# Fitting an antibody Fv to a DUF4325 domain

A protein surface that mixes greasy side chains, exposed backbone and charges of both signs asks several things of a binder at once. Covering nonpolar groups is favorable, but each polar group that loses its water needs a new partner. That is the problem posed by this site on a DUF4325 domain-containing protein from unclassified Methanosarcinaceae.

Target sequence: MSSIEKINLANEISPVLFIRESAMELFEKIELNSAKEIVVDFQEINFMSRAFAHEYVVQRRKCSKKISEIHLSKDMEKMIEIVSK

Starting antibody Fv: VH: EVQLQESGPSLVKPSQTLSLTCSVTGDAISKDSFSWIRKFPGNKLEYMGYIFEFFSTQYHPSLKSRISITRDTSKNQHYLQLSSVTTEDTATYYCANALNGYWGEGTLVTVSA VL: DIVLTQSPATLSVTPGDSVSLSCRASQSIKKRLHWYQQKSHESPRLLIKYANKLESGIPSRFSGSGSGTDFTLSINSVETEDFGMYFCQQWRTLDMTFGGGTKLEIK

This is the structural model for those sequences.
């Protein structure tokens, strides 16, 4: 049983993660995915807005699947830490 | 409610630097990322560049040698500087978070001797 | 650069007509397209997000469709306040671009 799948955000959305609706759409697709664990790959993401990051954290908290992130830049890690408080 | 307001000179001479200020009011999400967009005579719109929190910027390739977008978070202001202007830089300049539907009123800048 | 080609350049209609405005991308942008309206002496107004998601506060007579390279903005029963410029804008790439616009004018 395959239980892990990787999603590359730059290909799935854009190199610029600008609007919260992108995070909503991402997690709609994740919930429909048959895998139990999703690895969200931030390779080649150049910019992430606070609006996207906040919605991402909100959606991740609600998600039924195990979510992990790879290739987060230091600026993205800092942003996620800020919006998670 | 988010409000964006451009300010600066309406007339700039060729070869000078165009300097504009965007003043922002509203919630923190609306203050985290901004763009400068200009509308030329003839209704052509151009994304000049954008700035995100933590001082990351992206510039239109044709402008990158002469554009600077910066911010002062303590004043809730964003700034555009465009150096070495010519008459082809005459346009209405907007500060915006356009993808979220927020636009300033725009300011017409004319470049003329 | 992704080029967005809008057609027609000008569309003359009578209030009550239904119209469709075209935006075509030079390569696939999936659904990463926004539609804006700009009336004379006003700032642009966001109408449609993500190709087909109506922005809050926009009348339901506006709708968007398409994916990939071909996109349409539809206005069902044009009202007098709808006359003005309409722009599409892609955000699939770092260098975001606008279409050249369609002018909707009274016949």
């Amino acid at each position: 049983m395959s239980s892990i799948e990787k999603i590359n955000l730059a290909n799935e959305i854009s190199p610029v993660l600008f609007i919260r609706e992108s995070a909503m759409e991402l997690f709609e697709k994740i919930e429909l995915n048959s895998a139990k664990e999703i690895v969200v790959d931030f390779q080649e993401i150049n910019f992430m807005s606070r609006a996207f990051a906040h919605e991402y954290v909100v959606q991740r908290r609600k998600c039924s699947k195990k979510i992990s992130e790879i290739h987060l830049s230091k600026d993205m890690e800092k942003m996620i830490e800020i919006v998670s408080k | 409610e988010v409000q964006l307001q451009e300010s600066g000179p309406s007339l700039v001479k060729p070869s000078q630097t165009l300097s504009l200020t965007c003043s922002v009011t509203g919630d923190a999400i609306s203050k985290d990322s901004f763009s400068w967009i200009r509308k030329f005579p003839g209704n052509k719109l151009e994304y000049m560049g954008y700035i995100f929190e933590f001082f990351s910027t992206q510039y239109h390739p044709s402008l990158k040698s002469r554009i600077s977008i910066t911010r002062d978070t303590s004043k809730n202001q964003h700034y555009l500087q465009l150096s070495s202007v010519t008459t082809e830089d005459t346009a209405t300049y907007y500060c915006a978070n356009a993808l979220n539907g927020y636009w300033g009123e725009g300011t017409l800048v004319t470049v003329s001797a | 650069d992704i080029v967005l080609t809008q057609s027609p350049a000008t569309l003359s209609v009578t209030p009550g007509d239904s119209v469709s405005l075209s935006c075509r991308a030079s390569q696939s942008i999936k659904k990463r397209l926004h539609w804006y309206q700009q009336k004379s002496h006003e700032s642009p107004r966001l109408l449609i997000k993500y190709a087909n998601k109506l922005e809050s506060g926009i009348p339901s007579r506006f709708s968007g469709s398409g994916s990939g390279t071909d996109f349409t903005l539809s206005i069902n029963s044009v009202e007098t306040e709808d006359f003005g410029m309409y722009f599409c804008q892609q955000w699939r790439t770092l260098d975001m671009t606008f279409g050249g616009g369609t002018k909707l004018e009274i016949k």

Every structure here is a computational estimate, as is every gain, loss or tie, and none has been measured. Binder residues carry VH or VL for the heavy or light chain, and all others belong to the target. Numbering runs sequentially along each chain. Each step applies its swaps to the working design, the best so far, and is judged against it.

1. The swaps are VH S33->K / VH Y50->W / VH F52->W / VL Y50->R. Beforehand, VH S33 grazes target F18, both VH aromatics lie against V16 and F47, and VH F52 also reaches F18, M48 and S49. VL Y50 covers target I19, E21, S22 and E25, hydrogen bonding to the last. The variant badly underperforms in silico and is dropped. It has no reliably modelled placement, so contacts cannot explain the loss.

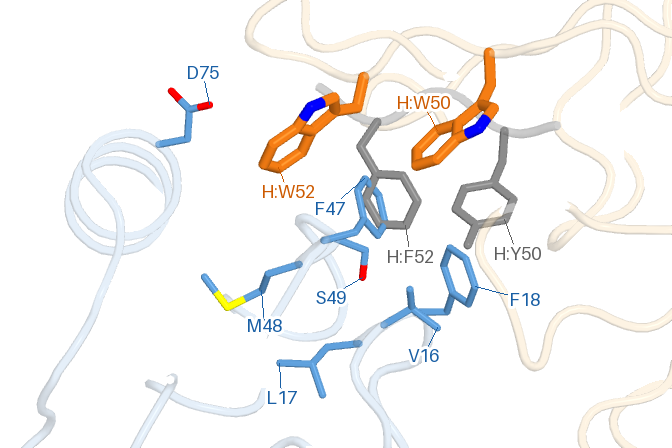
VH F52->W / VH Y50->W near target V16, F18 and F47, with old side chains gray, new ones orange and target residues blue. The close-ups each come from a single predicted structure, whose polar contacts are dashed; a bond that most other predictions lack is treated as absent in the text.

2. This step tries VH F54->M / VL R32->Y / VL R92->T / VL T93->N. VH F54 rests on target K78, M79 and I82. The arginines hydrogen bond to the target backbone from A10 to I13, VL R32 also pairs with E25, and VL T93 brushes S14 and P15. In silico, the set underperforms by a wide margin. Its pose is too uncertain to interpret, and the starting design stays.

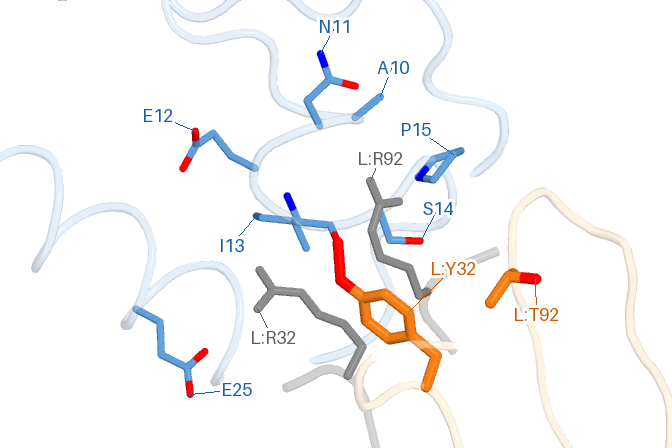
VL R32->Y / VL R92->T beside target A10 through P15 and E25.

3. Next come VH L99->T / VH N100->D / VL R32->M / VL M96->F. VH L99 leans on target F18, VH N100 skims F18 and I19, and VL M96 meets V16 and F18. VL R32 bonds to the backbone of target E12 and I13 and pairs with E25, but sits near the positive K29. This combination outperforms in silico and becomes the working design. VL M32 lies against target I13, VL F96 keeps V16 and F18, and the new VH residues make little contact. VL K31 takes over the salt bridge to target E25, and VL W91 gains F18. Relief of charge repulsion may help, though no swap can be credited alone.

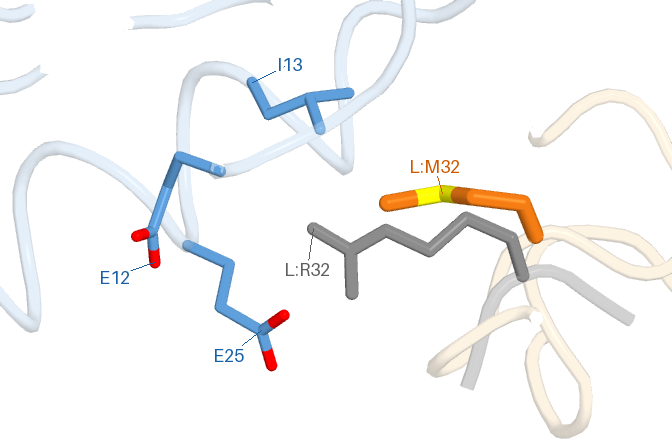
VL R32->M with target E12, I13 and E25.

4. VH K31->S changes a CDR-H1 lysine that has no lasting contact with the target. The result is about level in silico, and the lysine stays. Serine makes no steady contact either, although neighboring VH D32 now meets target S49. The position probably contributes little in this pose.

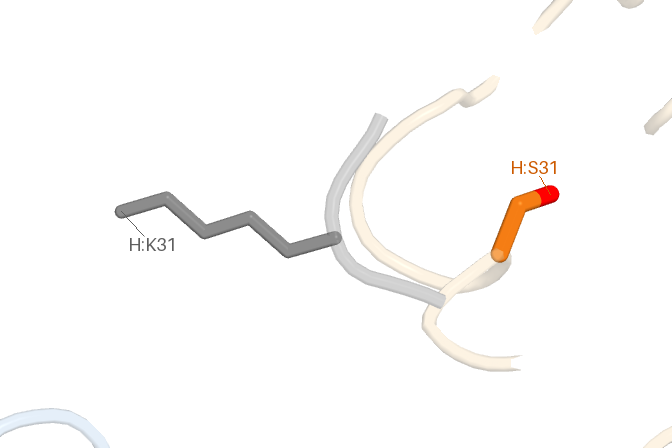
VH K31->S, with the old binder laid onto the new pose and no target residue near enough to draw.

5. The step combines VH S33->N / VH A98->V / VH T99->I / VL Y50->S. VH S33 touches target F47, VH A98 and VH T99 graze F18, and VL Y50 spans I19, E21, S22 and E25. The variant underperforms heavily in silico and is set aside. VH V98 and VH I99 both settle against target F18, but VL S50 only skims I19, and VL K31 loses its salt bridge to E25. Losing the tyrosine's broad face and hydrogen bond is a plausible cause, though it is not tested alone.

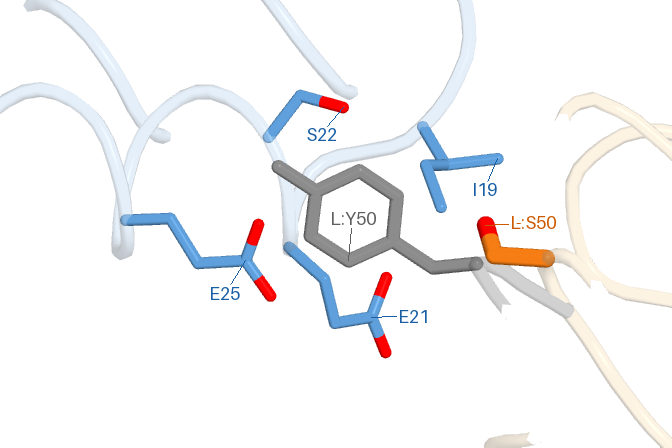
VL Y50->S with target I19, E21, S22 and E25.

6. VL K30->N / VL R92->Y replaces two long, positive side chains that hydrogen bond to the target backbone, the lysine at N11 and E12 and the arginine at A10 and N11. The pair outperforms the working design in silico, and both swaps carry forward. VL N30 bonds to the backbone of target N11 and I13. VL Y92 lies against target S14 and P15 and bonds to S14 through its own backbone, while VL M32 gains S14 and I19. A short amide and a flat ring may suit this stretch better than two flexible charges.

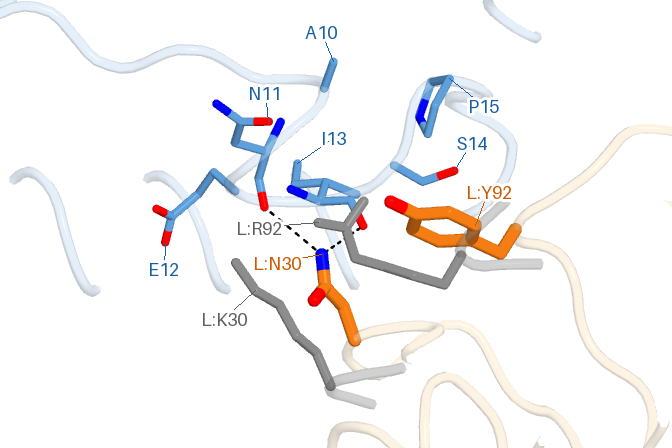
VL R92->Y / VL K30->N along target A10 through P15.

7. VH F54->L alters a CDR-H2 ring that rests on the target helix at K78 and I82. Performance in silico hardly changes, and phenylalanine is retained. Leucine keeps target I82 but not K78, while VH K31 slips off R50 and VH E53 off M79. A smaller hydrophobic group seems to be enough here.

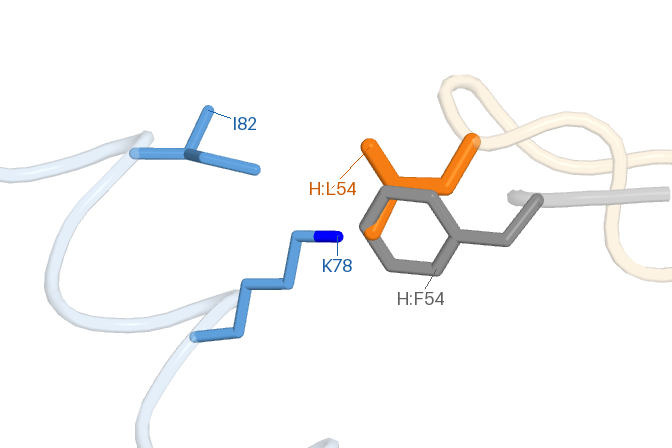
VH F54->L next to target K78 and I82.

8. In CDR-L3, VL Y92->I replaces the tyrosine that covers target S14 and P15. It underperforms sharply in silico, so tyrosine stays. Isoleucine makes only glancing contact with target S14, P15 and V16, and the backbone hydrogen bond is gone. VL N30 also loses its bond to target N11, and VL K31 its packing against E25. Aromatic rings often stack well on proline, and a branched aliphatic group probably cannot supply the same fit.

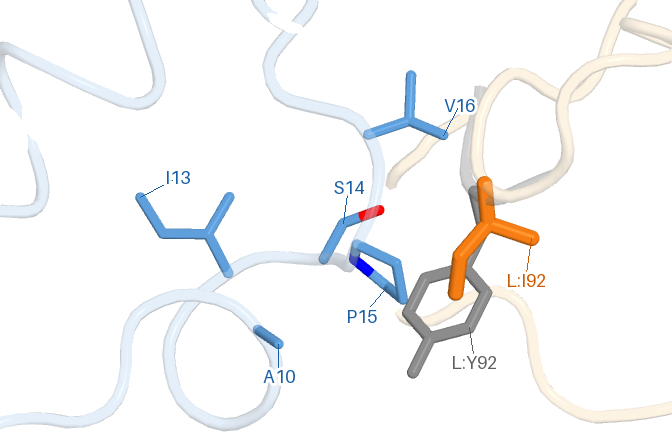
VL Y92->I near target S14, P15 and V16.

9. VH F52->M puts a flexible chain in place of a CDR-H2 ring that now leans on target F47. The two designs roughly tie in silico, and the swap is not kept. Methionine holds target F47 and adds S49 and M79, while VH F55 gains D75 and VH E53 loses M79. The wider reach brings no clear benefit, perhaps because the useful contact was already there.

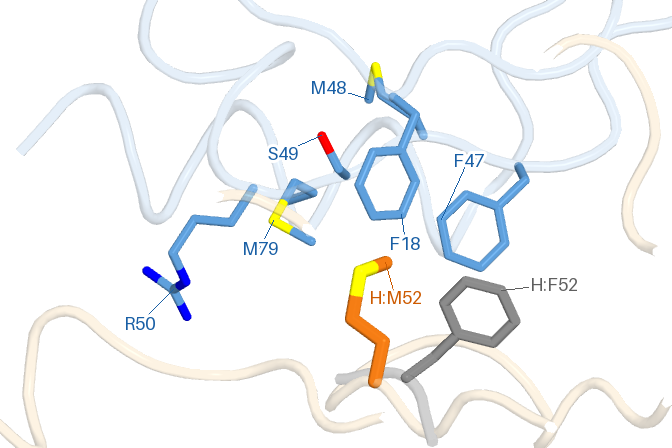
VH F52->M among target F18, F47, S49 and M79.

10. VH F52->I tries a branched side chain in place of the same ring beside target F47. This is also about neutral in silico, leaving the working design as it is. Isoleucine still meets target F47, though VH K31 loses R50. Together with methionine, it suggests that this position can use nonpolar groups of several shapes.

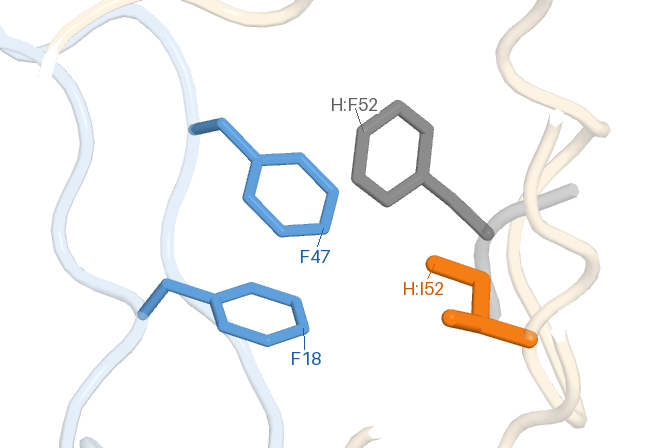
VH F52->I with target F18 and F47.

11. VL F96->W enlarges the CDR-L3 ring that sits against target V16 and F18. In silico it underperforms severely and is discarded. Tryptophan keeps target F18 but loses V16. The VL N30 bond to target N11 moves to E12, and VL K31 no longer lies against E25. The bigger ring may fit poorly enough to shift the light chain.

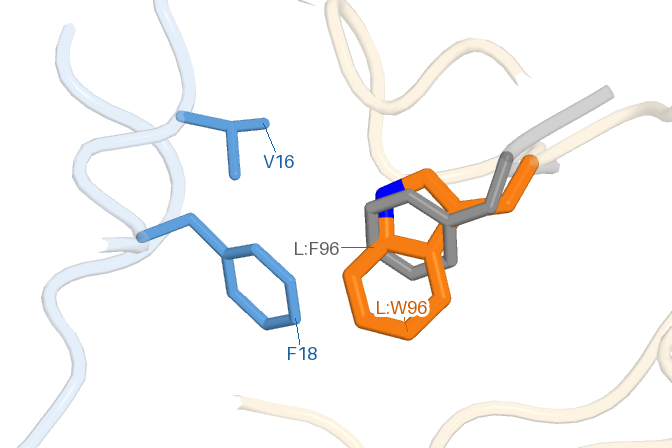
VL F96->W beside target V16 and F18.

12. In CDR-L1, VL N30->F replaces the amide that bonds to the backbone of target N11 and I13. The variant greatly underperforms in silico, and asparagine remains. Phenylalanine merely brushes those residues, and VL K31 loses its packing with target E25. The likely reason is that exposed backbone needs a hydrogen bonding partner, a role lysine and asparagine can fill but a phenyl ring cannot.

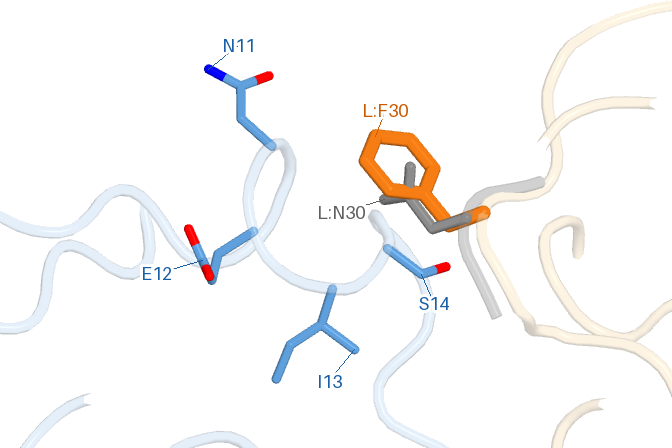
VL N30->F alongside target N11 through S14.

13. This step pairs VH Y50->R / VL L94->V. The tyrosine lightly touches target F18, while the leucine nestles against V16 and F47. Together the swaps underperform in silico by a large margin, and neither is kept. Arginine still only grazes target F18, and valine scarcely reaches V16 and F47, though VH D32 gains contact with S49 and R50. The shorter side chain, a new charge beside a greasy patch, or both could be responsible.

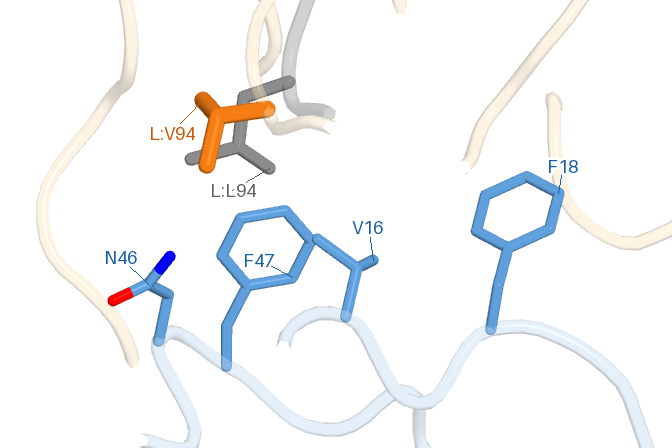
VL L94->V with target V16, F18, N46 and F47.

14. The swaps are VL K53->N / VL F96->I. The CDR-L2 lysine lies along target E21, and the phenylalanine contacts V16 and F18. The variant underperforms in silico and is not adopted. Asparagine preserves the contact with target E21, whereas isoleucine retains only F18. As with tryptophan, losing target V16 may matter, but so may removing a positive charge near a glutamate.

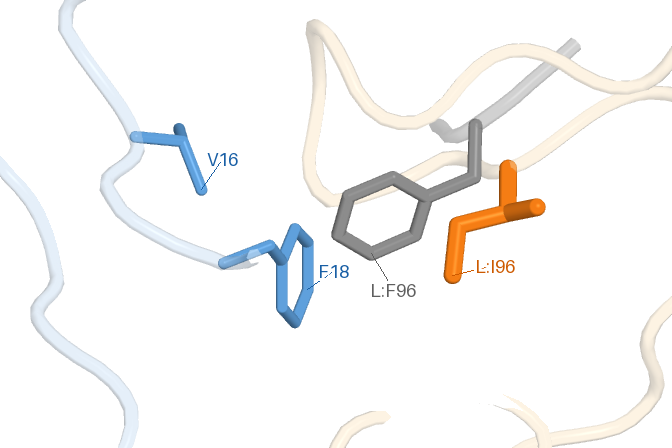
VL F96->I beside target V16 and F18.

15. VH Q58->Y / VL Y92->L changes a glutamine with no steady target contact and the tyrosine over target S14 and P15. The pair strongly underperforms in silico, so the working design stands. VH Y58 finds no lasting partner. VL L92 keeps the backbone bond to target S14 but loses the packing, and nearby CDR-L1 contacts with N11, I19 and E25 fall away. Read alongside step 8, this suggests that the ring itself matters, although the VH swap may contribute.

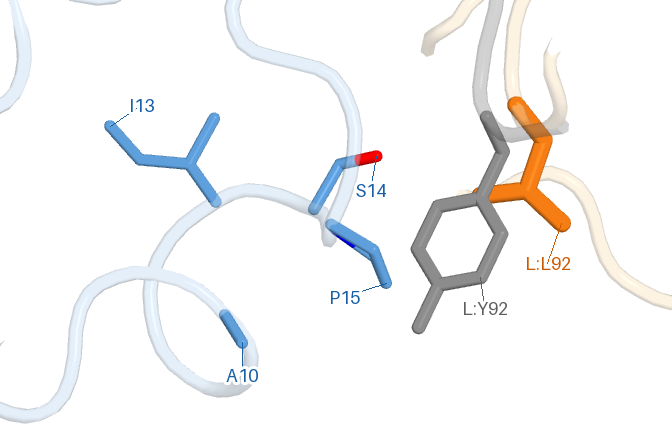
VL Y92->L near target A10, I13, S14 and P15.

16. VH T99->A trims a CDR-H3 threonine that now touches target F18 and A51. Alanine outperforms it in silico and joins the working design. It keeps target F18 and gives up A51. The contacts alone do not explain the gain, but a methyl group may fit beside the ring without crowding it or burying a hydroxyl.

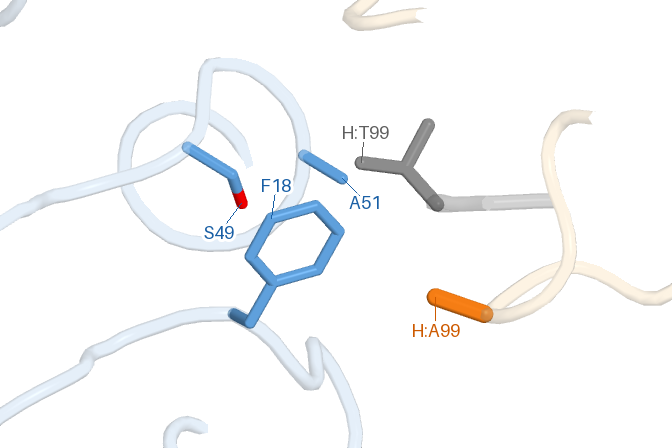
VH T99->A with target F18, S49 and A51.

The design from step 16 is the best overall, and it far outperforms the start in silico, with a confidently predicted interface. Relative to the start, it carries VH L99->A / VH N100->D / VL K30->N / VL R32->M / VL R92->Y / VL M96->F.

Final sequence: VH: EVQLQESGPSLVKPSQTLSLTCSVTGDAISKDSFSWIRKFPGNKLEYMGYIFEFFSTQYHPSLKSRISITRDTSKNQHYLQLSSVTTEDTATYYCANAADGYWGEGTLVTVSA VL: DIVLTQSPATLSVTPGDSVSLSCRASQSINKMLHWYQQKSHESPRLLIKYANKLESGIPSRFSGSGSGTDFTLSINSVETEDFGMYFCQQWYTLDFTFGGGTKLEIK

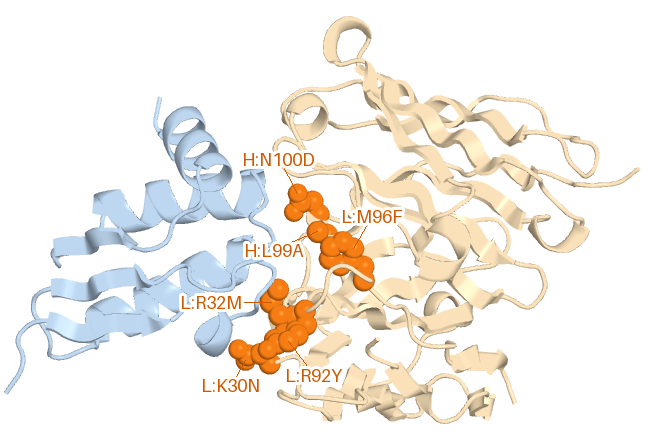
The whole final complex, with the target pale blue, the binder pale orange and side chains that differ from the start as orange spheres.

The predictions favor a nonpolar center over target V16, F18, I19 and F47. In the final model, VL W91, VL F96, VH Y50, VH F52 and the small VH A99 gather around target F18, while VL L94 covers V16 and F47 and VL M32 meets I19. Phenylalanine is preferred at VL 96, although its contact with target V16 is not evident in the final model, so that explanation remains tentative. VH 52 and VH 54 tolerate the other hydrophobic residues tried singly.

Around that center, the favored partners are a hydrogen bonding side chain at VL 30 for the target backbone, tyrosine at VL 92 for S14 and P15, and probably tyrosine at VL 50 for the acidic helix. Modelled salt bridges complete the rim: VL K31 with target E25, VL K49 with E21, VH E53 with R50 and VH D100 with R20.

The clearest things to avoid, by these predictions, are phenylalanine at VL 30, isoleucine at VL 92 and tryptophan at VL 96. Shrinking VL Y50 or VL L94, or placing arginine at position 50 of either binder chain, also looks unfavorable, though that evidence comes only from combined swaps.